Client: The target is a DUF982 domain-containing protein from Mesorhizobium.

Target sequence: MNCDRDGSRHSSSERITPLRRCCLRSQGVAVMRDEQFDIPVTIESERIGRPLAVTRTVQAASLLVDKWPDEKRGPKYRAALKAMMDAMEQRRAVGSARRAFAAAAKEADVFVREGRH

Starting minibinder: QEEIKFSREEIEEFFLDLREFAEAVKNNEKARKIAEEFLRALGENRVTPEGFSKYIDLLAKAAGPDEDDEEEAQFLAWELQFKIYLIMFRRKQ

In silico complex, binder last:
């Protein structure tokens, strides 16, 4: 099932809109699970103070929504947030979500490493 | 049927998020009124899971359907929904 095509008629403003949000359904919390990353993503910032190994999707999502600097919330941040929700709803591989989070960390200049060492 | 209860701190964070949304859609009076009613319901702890989803859907529709450059407002509505789901998810753990 694709979310970007809906058989809209001709108005450019109407062609895109009906499929904007597939994941905003009424049952969102009931389907979510916390998933463990295949490898940790280590981040560090002044707010955190020391390296923090991020190992789970809820942990990553919480950092993104609660602790991420506003001025660092660019395209990678947005992709990571969506990837976390998709993974928690079992619609995306956890490794793909972890890579998206690592990219957001690089965008925000808080990335230290992926994996051991 | 069960109402969602939030702590005072969670409601305060939510008010900040909804104000950001309201600023993004300030030229859309319909979306702004929906956000204000949502804030009122949250502050009174009157929101059911169905009501939550309904408010978010209404916000997303009001914010986005007519404008390609409303992508920012649509993302903010989605981000708000996800933050709320994270709060509820952590409570059920």
């Amino acid at each position: 099932m694709n979310c970007d095509r809906d058989g809209s008629r001709h108005s450019s403003s109407e062609r895109i809109t009906p499929l904007r949000r597939c994941c905003l359904r009424s049952q969102g919390v009931a389907v979510m699970r916390d998933e463990q990353f295949d490898i940790p993503v280590t981040i560090e910032s002044e707010r955190i103070g020391r390296p923090l190994a991020v190992t789970r999707t809820v942990q990553a999502a919480s950092l993104l929504v609660d602790k991420w600097p506003d001025e660092k919330r660019g395209p990678k941040y947005r992709a990571a947030l969506k990837a976390m929700m998709d993974a928690m709803e079992q619609r995306r591989a956890v490794g793909s979500a972890r890579r998206a989070f690592a990219a957001a960390a690089k965008e925000a200049d808080v990335f230290v490493r992926e994996g051991r060492h | 049927q069960e109402e969602i209860k939030f702590s005072r701190e969670e409601i305060e964070e939510f008010f900040l998020d909804l104000r950001e949304f309201a600023e993004a859609v300030k030229n859309n009076e319909k979306a702004r009124k929906i956000a204000e009613e949502f804030l009122r319901a949250l502050g009174e702890n009157r929101v059911t899971p169905e009501g939550f989803s309904k408010y978010i859907d209404l916000l997303a529709k009001a914010a986005g359907p007519d404008e390609d450059d409303e992508e920012e407002a649509q993302f903010l509505a989605w981000e708000l929904q996800f933050k709320i789901y994270l709060i509820m998810f952590r409570r059920k753990q």

Consultant: Every structure and binding effect here, however plausible, is computed rather than measured.

Client: The first trial is Y85->F, in the binder's fourth helix. How does it fare?

Consultant: It gives a predicted loss. The tyrosine lies against target G28, V29 and M32, while the phenylalanine variant cannot be placed reliably. Only a hydroxyl is removed, and the contacts don't explain why that matters.

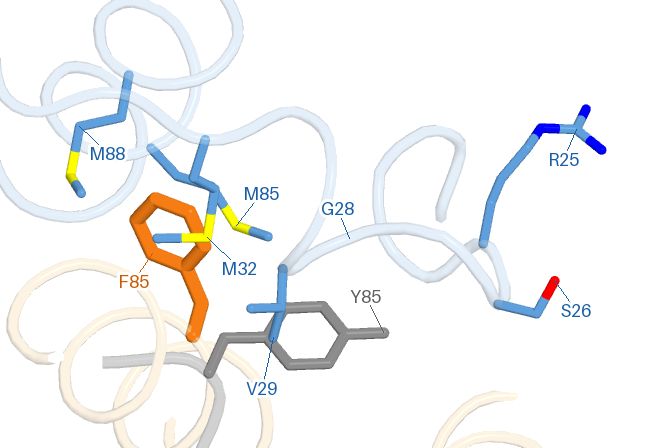
Y85->F overlaid on the earlier pose near target G28, V29 and M32, with the old side chain gray, the new orange and target residues blue. The close-ups each come from a single predicted structure, whose polar contacts are dashed; the text goes by what most predictions agree on, which may be fewer bonds.

Client: What about D66->E in a binder loop, with E79->D in helix four?

Consultant: The pair scores far below the starting design, with no dependable placement. Binder D66 has no lasting contact, but E79 forms a salt bridge with target R73, hydrogen-bonds to Y77 and touches L81. A shorter acid may fit poorly there, though neither change is tested alone.

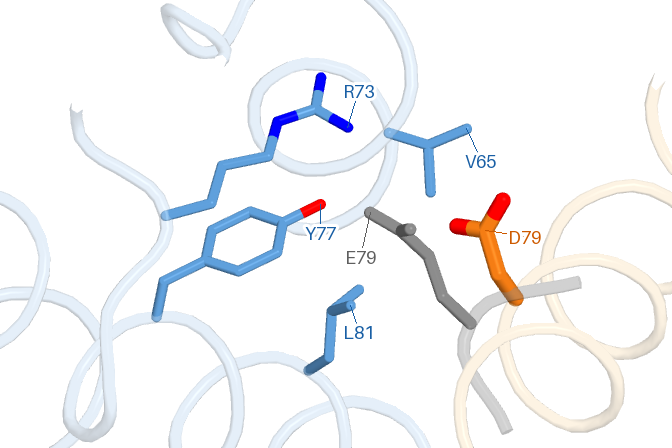
E79->D with target R73, Y77 and L81.

Client: And E72->K, in the same helix?

Consultant: That scores below the start, and its binding mode is uncertain. The glutamate pairs with target R78, so lysine probably turns attraction into repulsion.

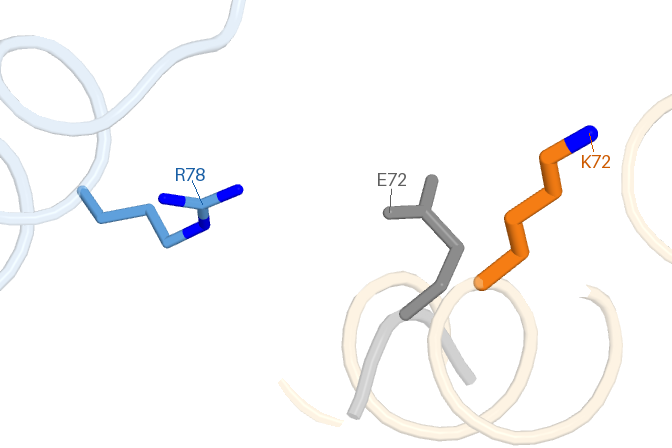
E72->K beside target R78.

Client: Further along, what do F82->L and L86->Q do together?

Consultant: They bring a predicted loss. Binder F82 sits among target A61, L81, M84, M85 and M88, and binder L86 meets A61, V65 and M88. The variant has no reliable pose. Less bulk and more polarity could both suit this greasy patch poorly.

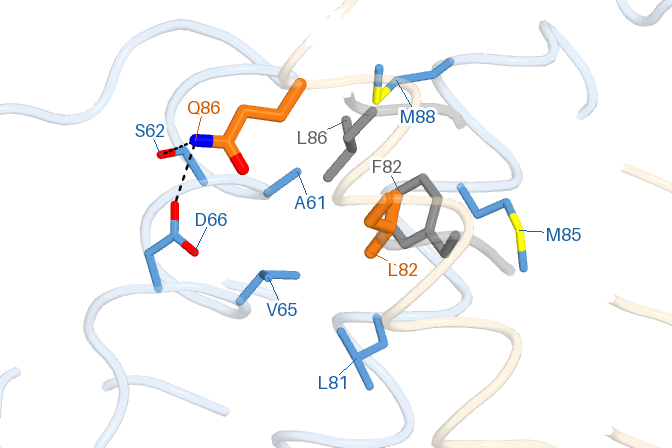
F82->L and L86->Q near target A61, V65, L81, M85 and M88.

Client: How about Q81->F with K83->F?

Consultant: The predicted loss is large. Binder Q81 only grazes target L24, and binder K83 rests on V65. The rings might crowd the interface, but without a trustworthy pose the cause stays open.

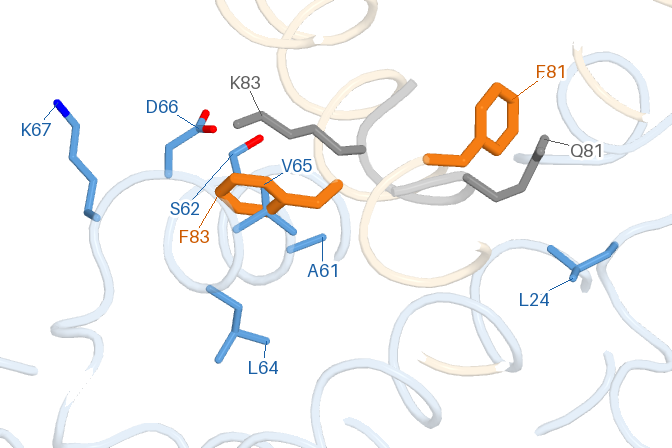
Q81->F and K83->F overlaid on the earlier pose, near target L24 and V65.

Client: What of E13->S in helix one, with W78->F in helix four?

Consultant: This is a predicted gain, and becomes the running best. Serine removes an acid close to target D66. Phenylalanine keeps the tryptophan's contacts with target L81, K82 and M85, but leaves C23 and L24 as the binder repositions. Less repulsion or a better-fitting ring could be responsible.

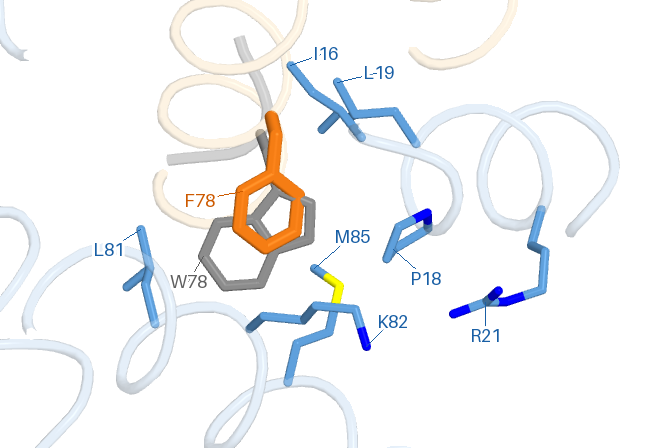
W78->F with target L81, K82 and M85.

Client: Does E50->S, in helix three, matter?

Consultant: It scores about level with the running best and is not kept. Neither side chain makes lasting contact with the target.

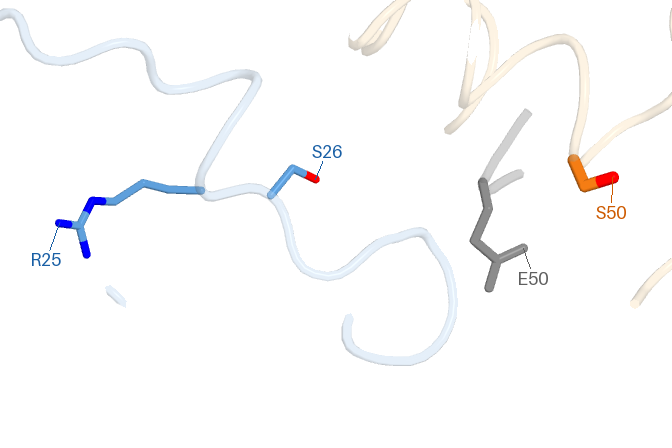
E50->S with target R25 and S26.

Client: Back in helix four, what about E79->S and Y85->K?

Consultant: Together they score above the running best and replace it. Serine gives up the bonds to target R73 and Y77 and just brushes L81. Lysine keeps the tyrosine's contacts with target M32 and M85, loses V29 and adds a salt bridge to target E89. The binder also resettles: its F82 reaches target V65, its F89 meets target M88 and its R90 pairs with target D66, while its own M88 leaves V29. The new charge pairs may help, but the credit cannot be divided.

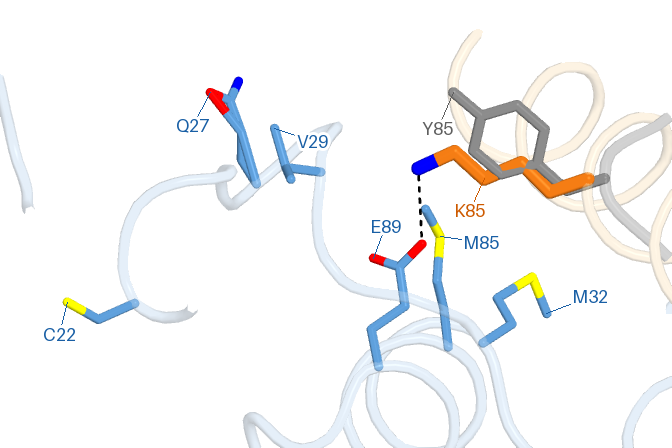
Y85->K with target V29, M32, M85 and E89.

Client: What happens with L86->Q and R90->Y?

Consultant: A large loss is predicted, with no convincing placement. The leucine covers target A61, V65 and M88, while the arginine touches V58, hydrogen-bonds to S62 and pairs with D66. Glutamine at binder position 86 has now appeared in two losing pairs, which suggests a poor fit without proving it.

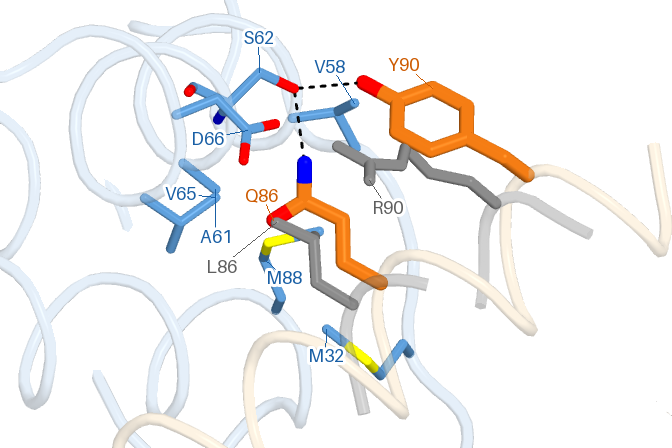
L86->Q and R90->Y near target V58, A61, S62, V65 and D66.

Client: And K83->G alone?

Consultant: It falls below the running best. Lysine lies against target V65, which glycine hardly reaches. Lost packing is a likely cause, and glycine also tends to destabilize helices.

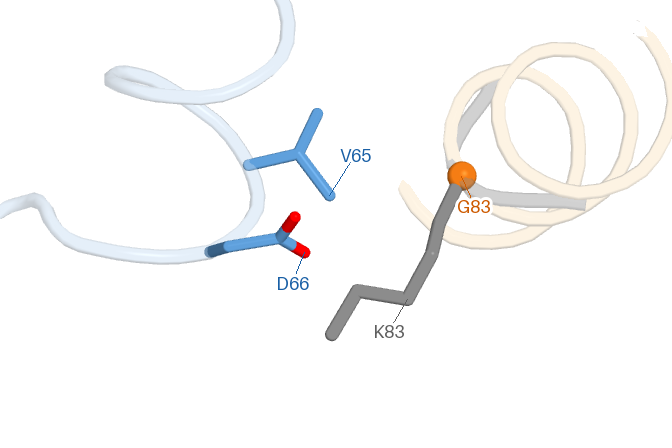
K83->G beside target V65 and D66.

Client: How do L86->V and R90->T compare?

Consultant: They score much the same as the running best, which stays. Valine holds target A61 and meets S62, but loses V65 and M88. Threonine only skims target V58 and S62, without the arginine's hydrogen bond or salt bridge. Those bonds therefore seem dispensable, at least alongside valine.

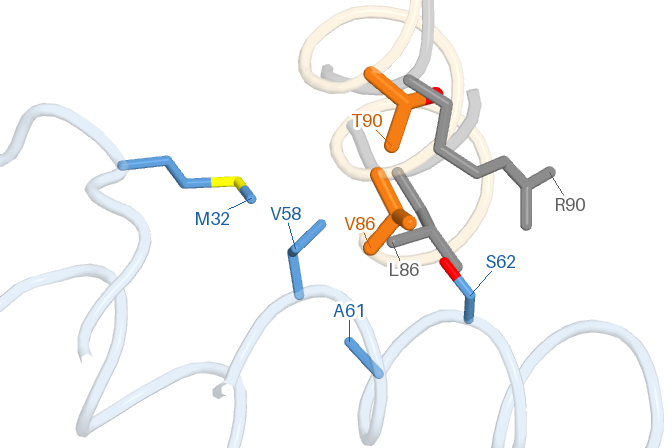
L86->V and R90->T near target V58, A61 and S62, with the old binder overlaid on the new pose.

Client: What does L86->R do?

Consultant: The result is a predicted loss. Arginine bonds to target S62 and D66 but abandons the leucine's contacts with A61, V65 and M88. Binder F82 gains target S62 but loses L81 and M84, and binder F75 leaves target K82. The polar bonds apparently don't repay the lost packing.

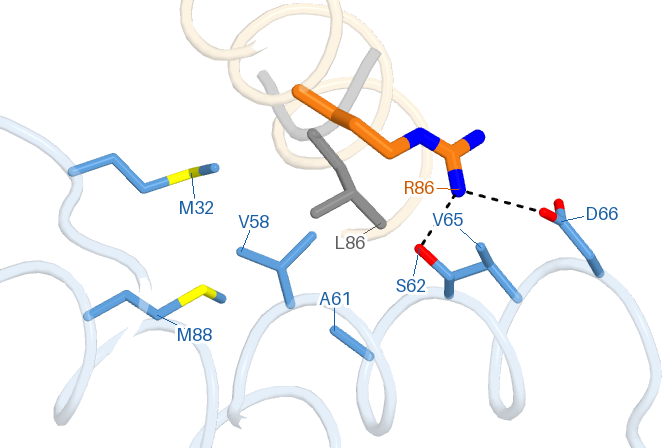
L86->R with target A61, S62, V65, D66 and M88.

Client: Near the end of that helix, what about F89->W?

Consultant: The prediction is essentially unchanged, so it is not adopted. Tryptophan retains target M32, D34 and V58 and hydrogen-bonds to the M32 backbone, but drops R33 and M88. Binder L86 gains M32 while binder R90 loses V58, so the trades may cancel.

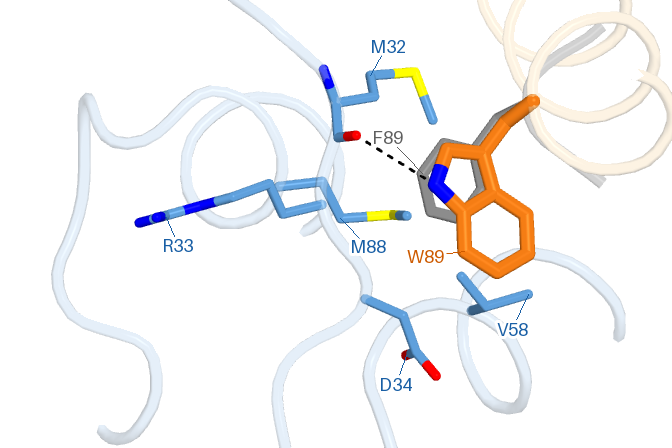
F89->W with target M32, R33, D34, V58 and M88.

Client: And F82->R?

Consultant: It scores far below the running best. Of the ring's partners, target M32, A61, V65, L81, M84, M85 and M88, arginine keeps only M85. The binder moves, and its F75 and F78 lose contacts too. This hydrophobic pocket seems ill-suited to a charge.

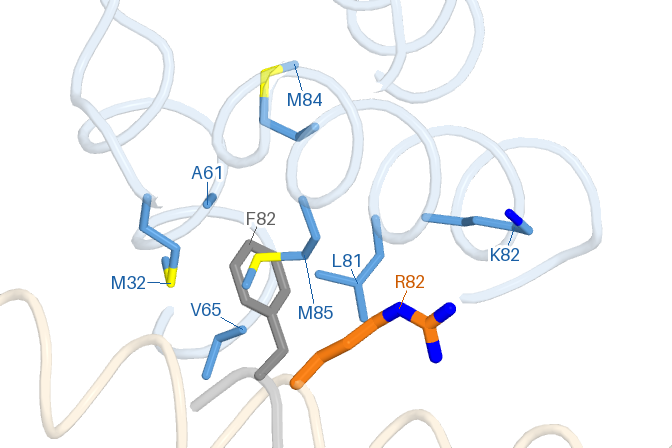
F82->R with target A61, V65, L81, M84 and M85.

Client: How does F89->Y fare?

Consultant: A predicted gain makes it the new running best. Tyrosine loses target R33 and M88 but keeps M32, D34 and V58, and hydrogen-bonds to the D34 backbone. Binder Q81 also reaches target M85. Since tryptophan's backbone bond brings no gain, the tyrosine's particular geometry probably matters.

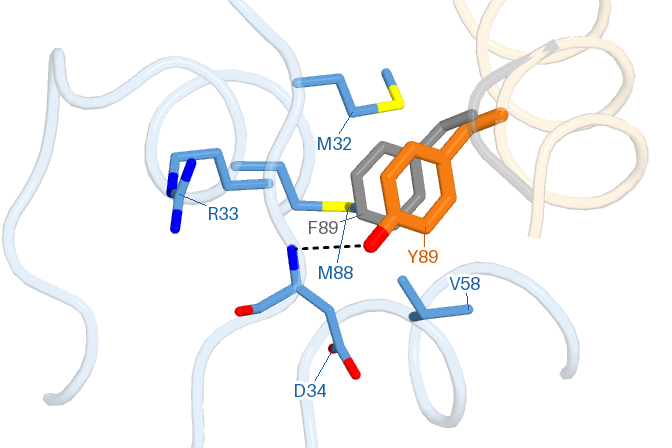
F89->Y with target M32, D34 and V58.

Client: What about F75->W, earlier in the helix?

Consultant: It scores above the running best and is carried forward. Tryptophan keeps target R78 and L81 and adds K82, although binder Q81 loses target M85. The broader ring plausibly covers more of the carbon-rich stems of the arginine and lysine.

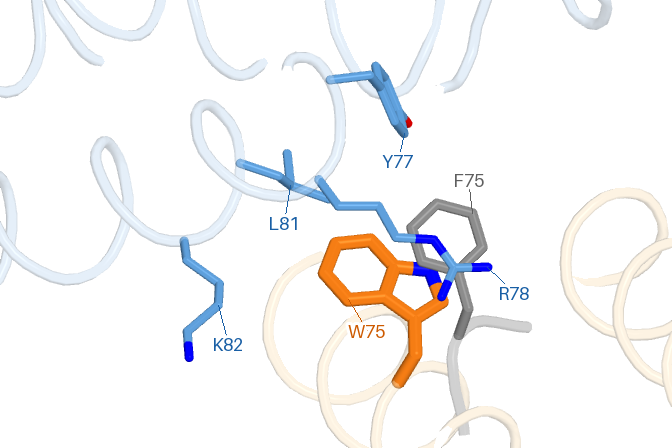
F75->W with target R78, L81 and K82.

Client: And W75->M with R91->M?

Consultant: That pair gives a large predicted loss. Methionine at binder position 75 holds only target R78, and position 91 has no lasting contact either way. The binder slides, breaking its E72 salt bridge to target R78, and new contacts with target V65, D66 and M32 don't compensate. Losing the ring is the likelier cause, though it is not isolated.

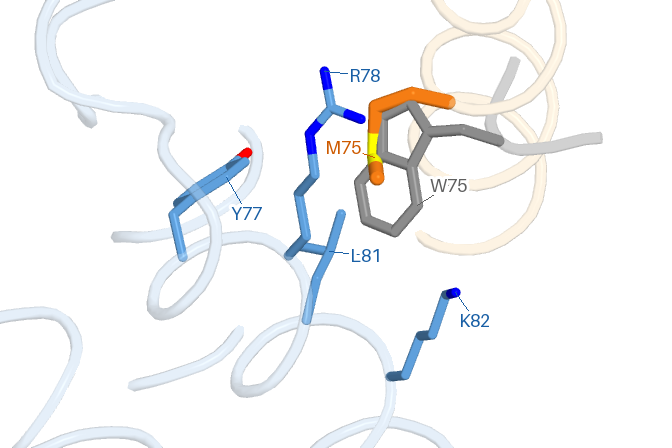
W75->M with target R78, L81 and K82.

Client: What comes of E10->Q in helix one, with Q74->A in helix four?

Consultant: There is no clear predicted gain or loss, and neither is kept. Neither position steadily touches the target before or after. The binder adjusts and its D17 pairs with target R73, without evident benefit.

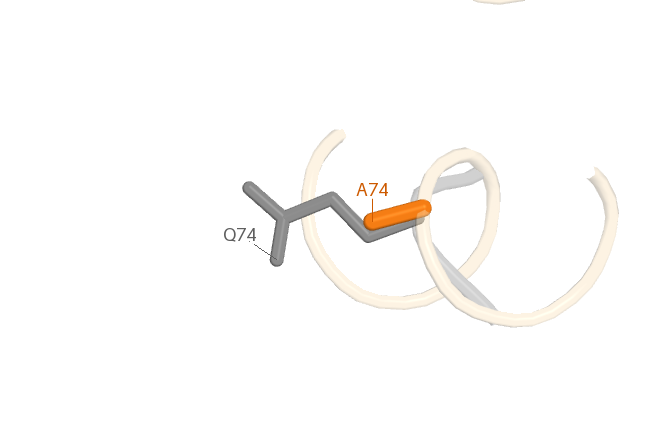
Q74->A, with no target residue near enough to be drawn.

Client: Which design is best overall?

Consultant: The one carrying E13->S, F75->W, W78->F, E79->S, Y85->K and F89->Y. It scores far above the start, with a confidently predicted interface.

Final sequence: QEEIKFSREEIESFFLDLREFAEAVKNNEKARKIAEEFLRALGENRVTPEGFSKYIDLLAKAAGPDEDDEEEAQWLAFSLQFKIKLIMYRRKQ

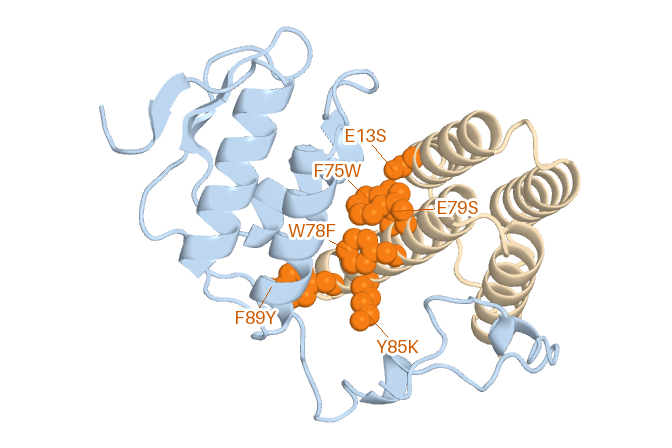
The final complex, with the target pale blue, the binder pale orange and side chains that differ from the start as orange spheres.

Client: So what does this target want from a binder?

Consultant: The predictions favor one helix presenting a hydrophobic face. At its center, binder F82 fills the pocket of target A61, L81, M84, M85 and M88. Binder W75 and F78 lay rings against target L81 and K82, and binder position 86 suits a nonpolar side chain beside target A61. Binder K83 supplies a long stem against target V65, and binder Y89 combines packing on target M32 and V58 with a bond to the D34 backbone.

Around that core, they favor complementary charges: binder E72 opposite target R78 and, less certainly, binder K85 opposite target E89. Serines at binder positions 13 and 79 are supported only as parts of paired changes, and the bonds from binder R90 look optional.

They disfavor arginine at binder positions 82 and 86, lysine at 72, glycine at 83, phenylalanine at 85 and probably losing the ring at 75. Extra polar bonds look like a poor trade when they cost hydrophobic packing.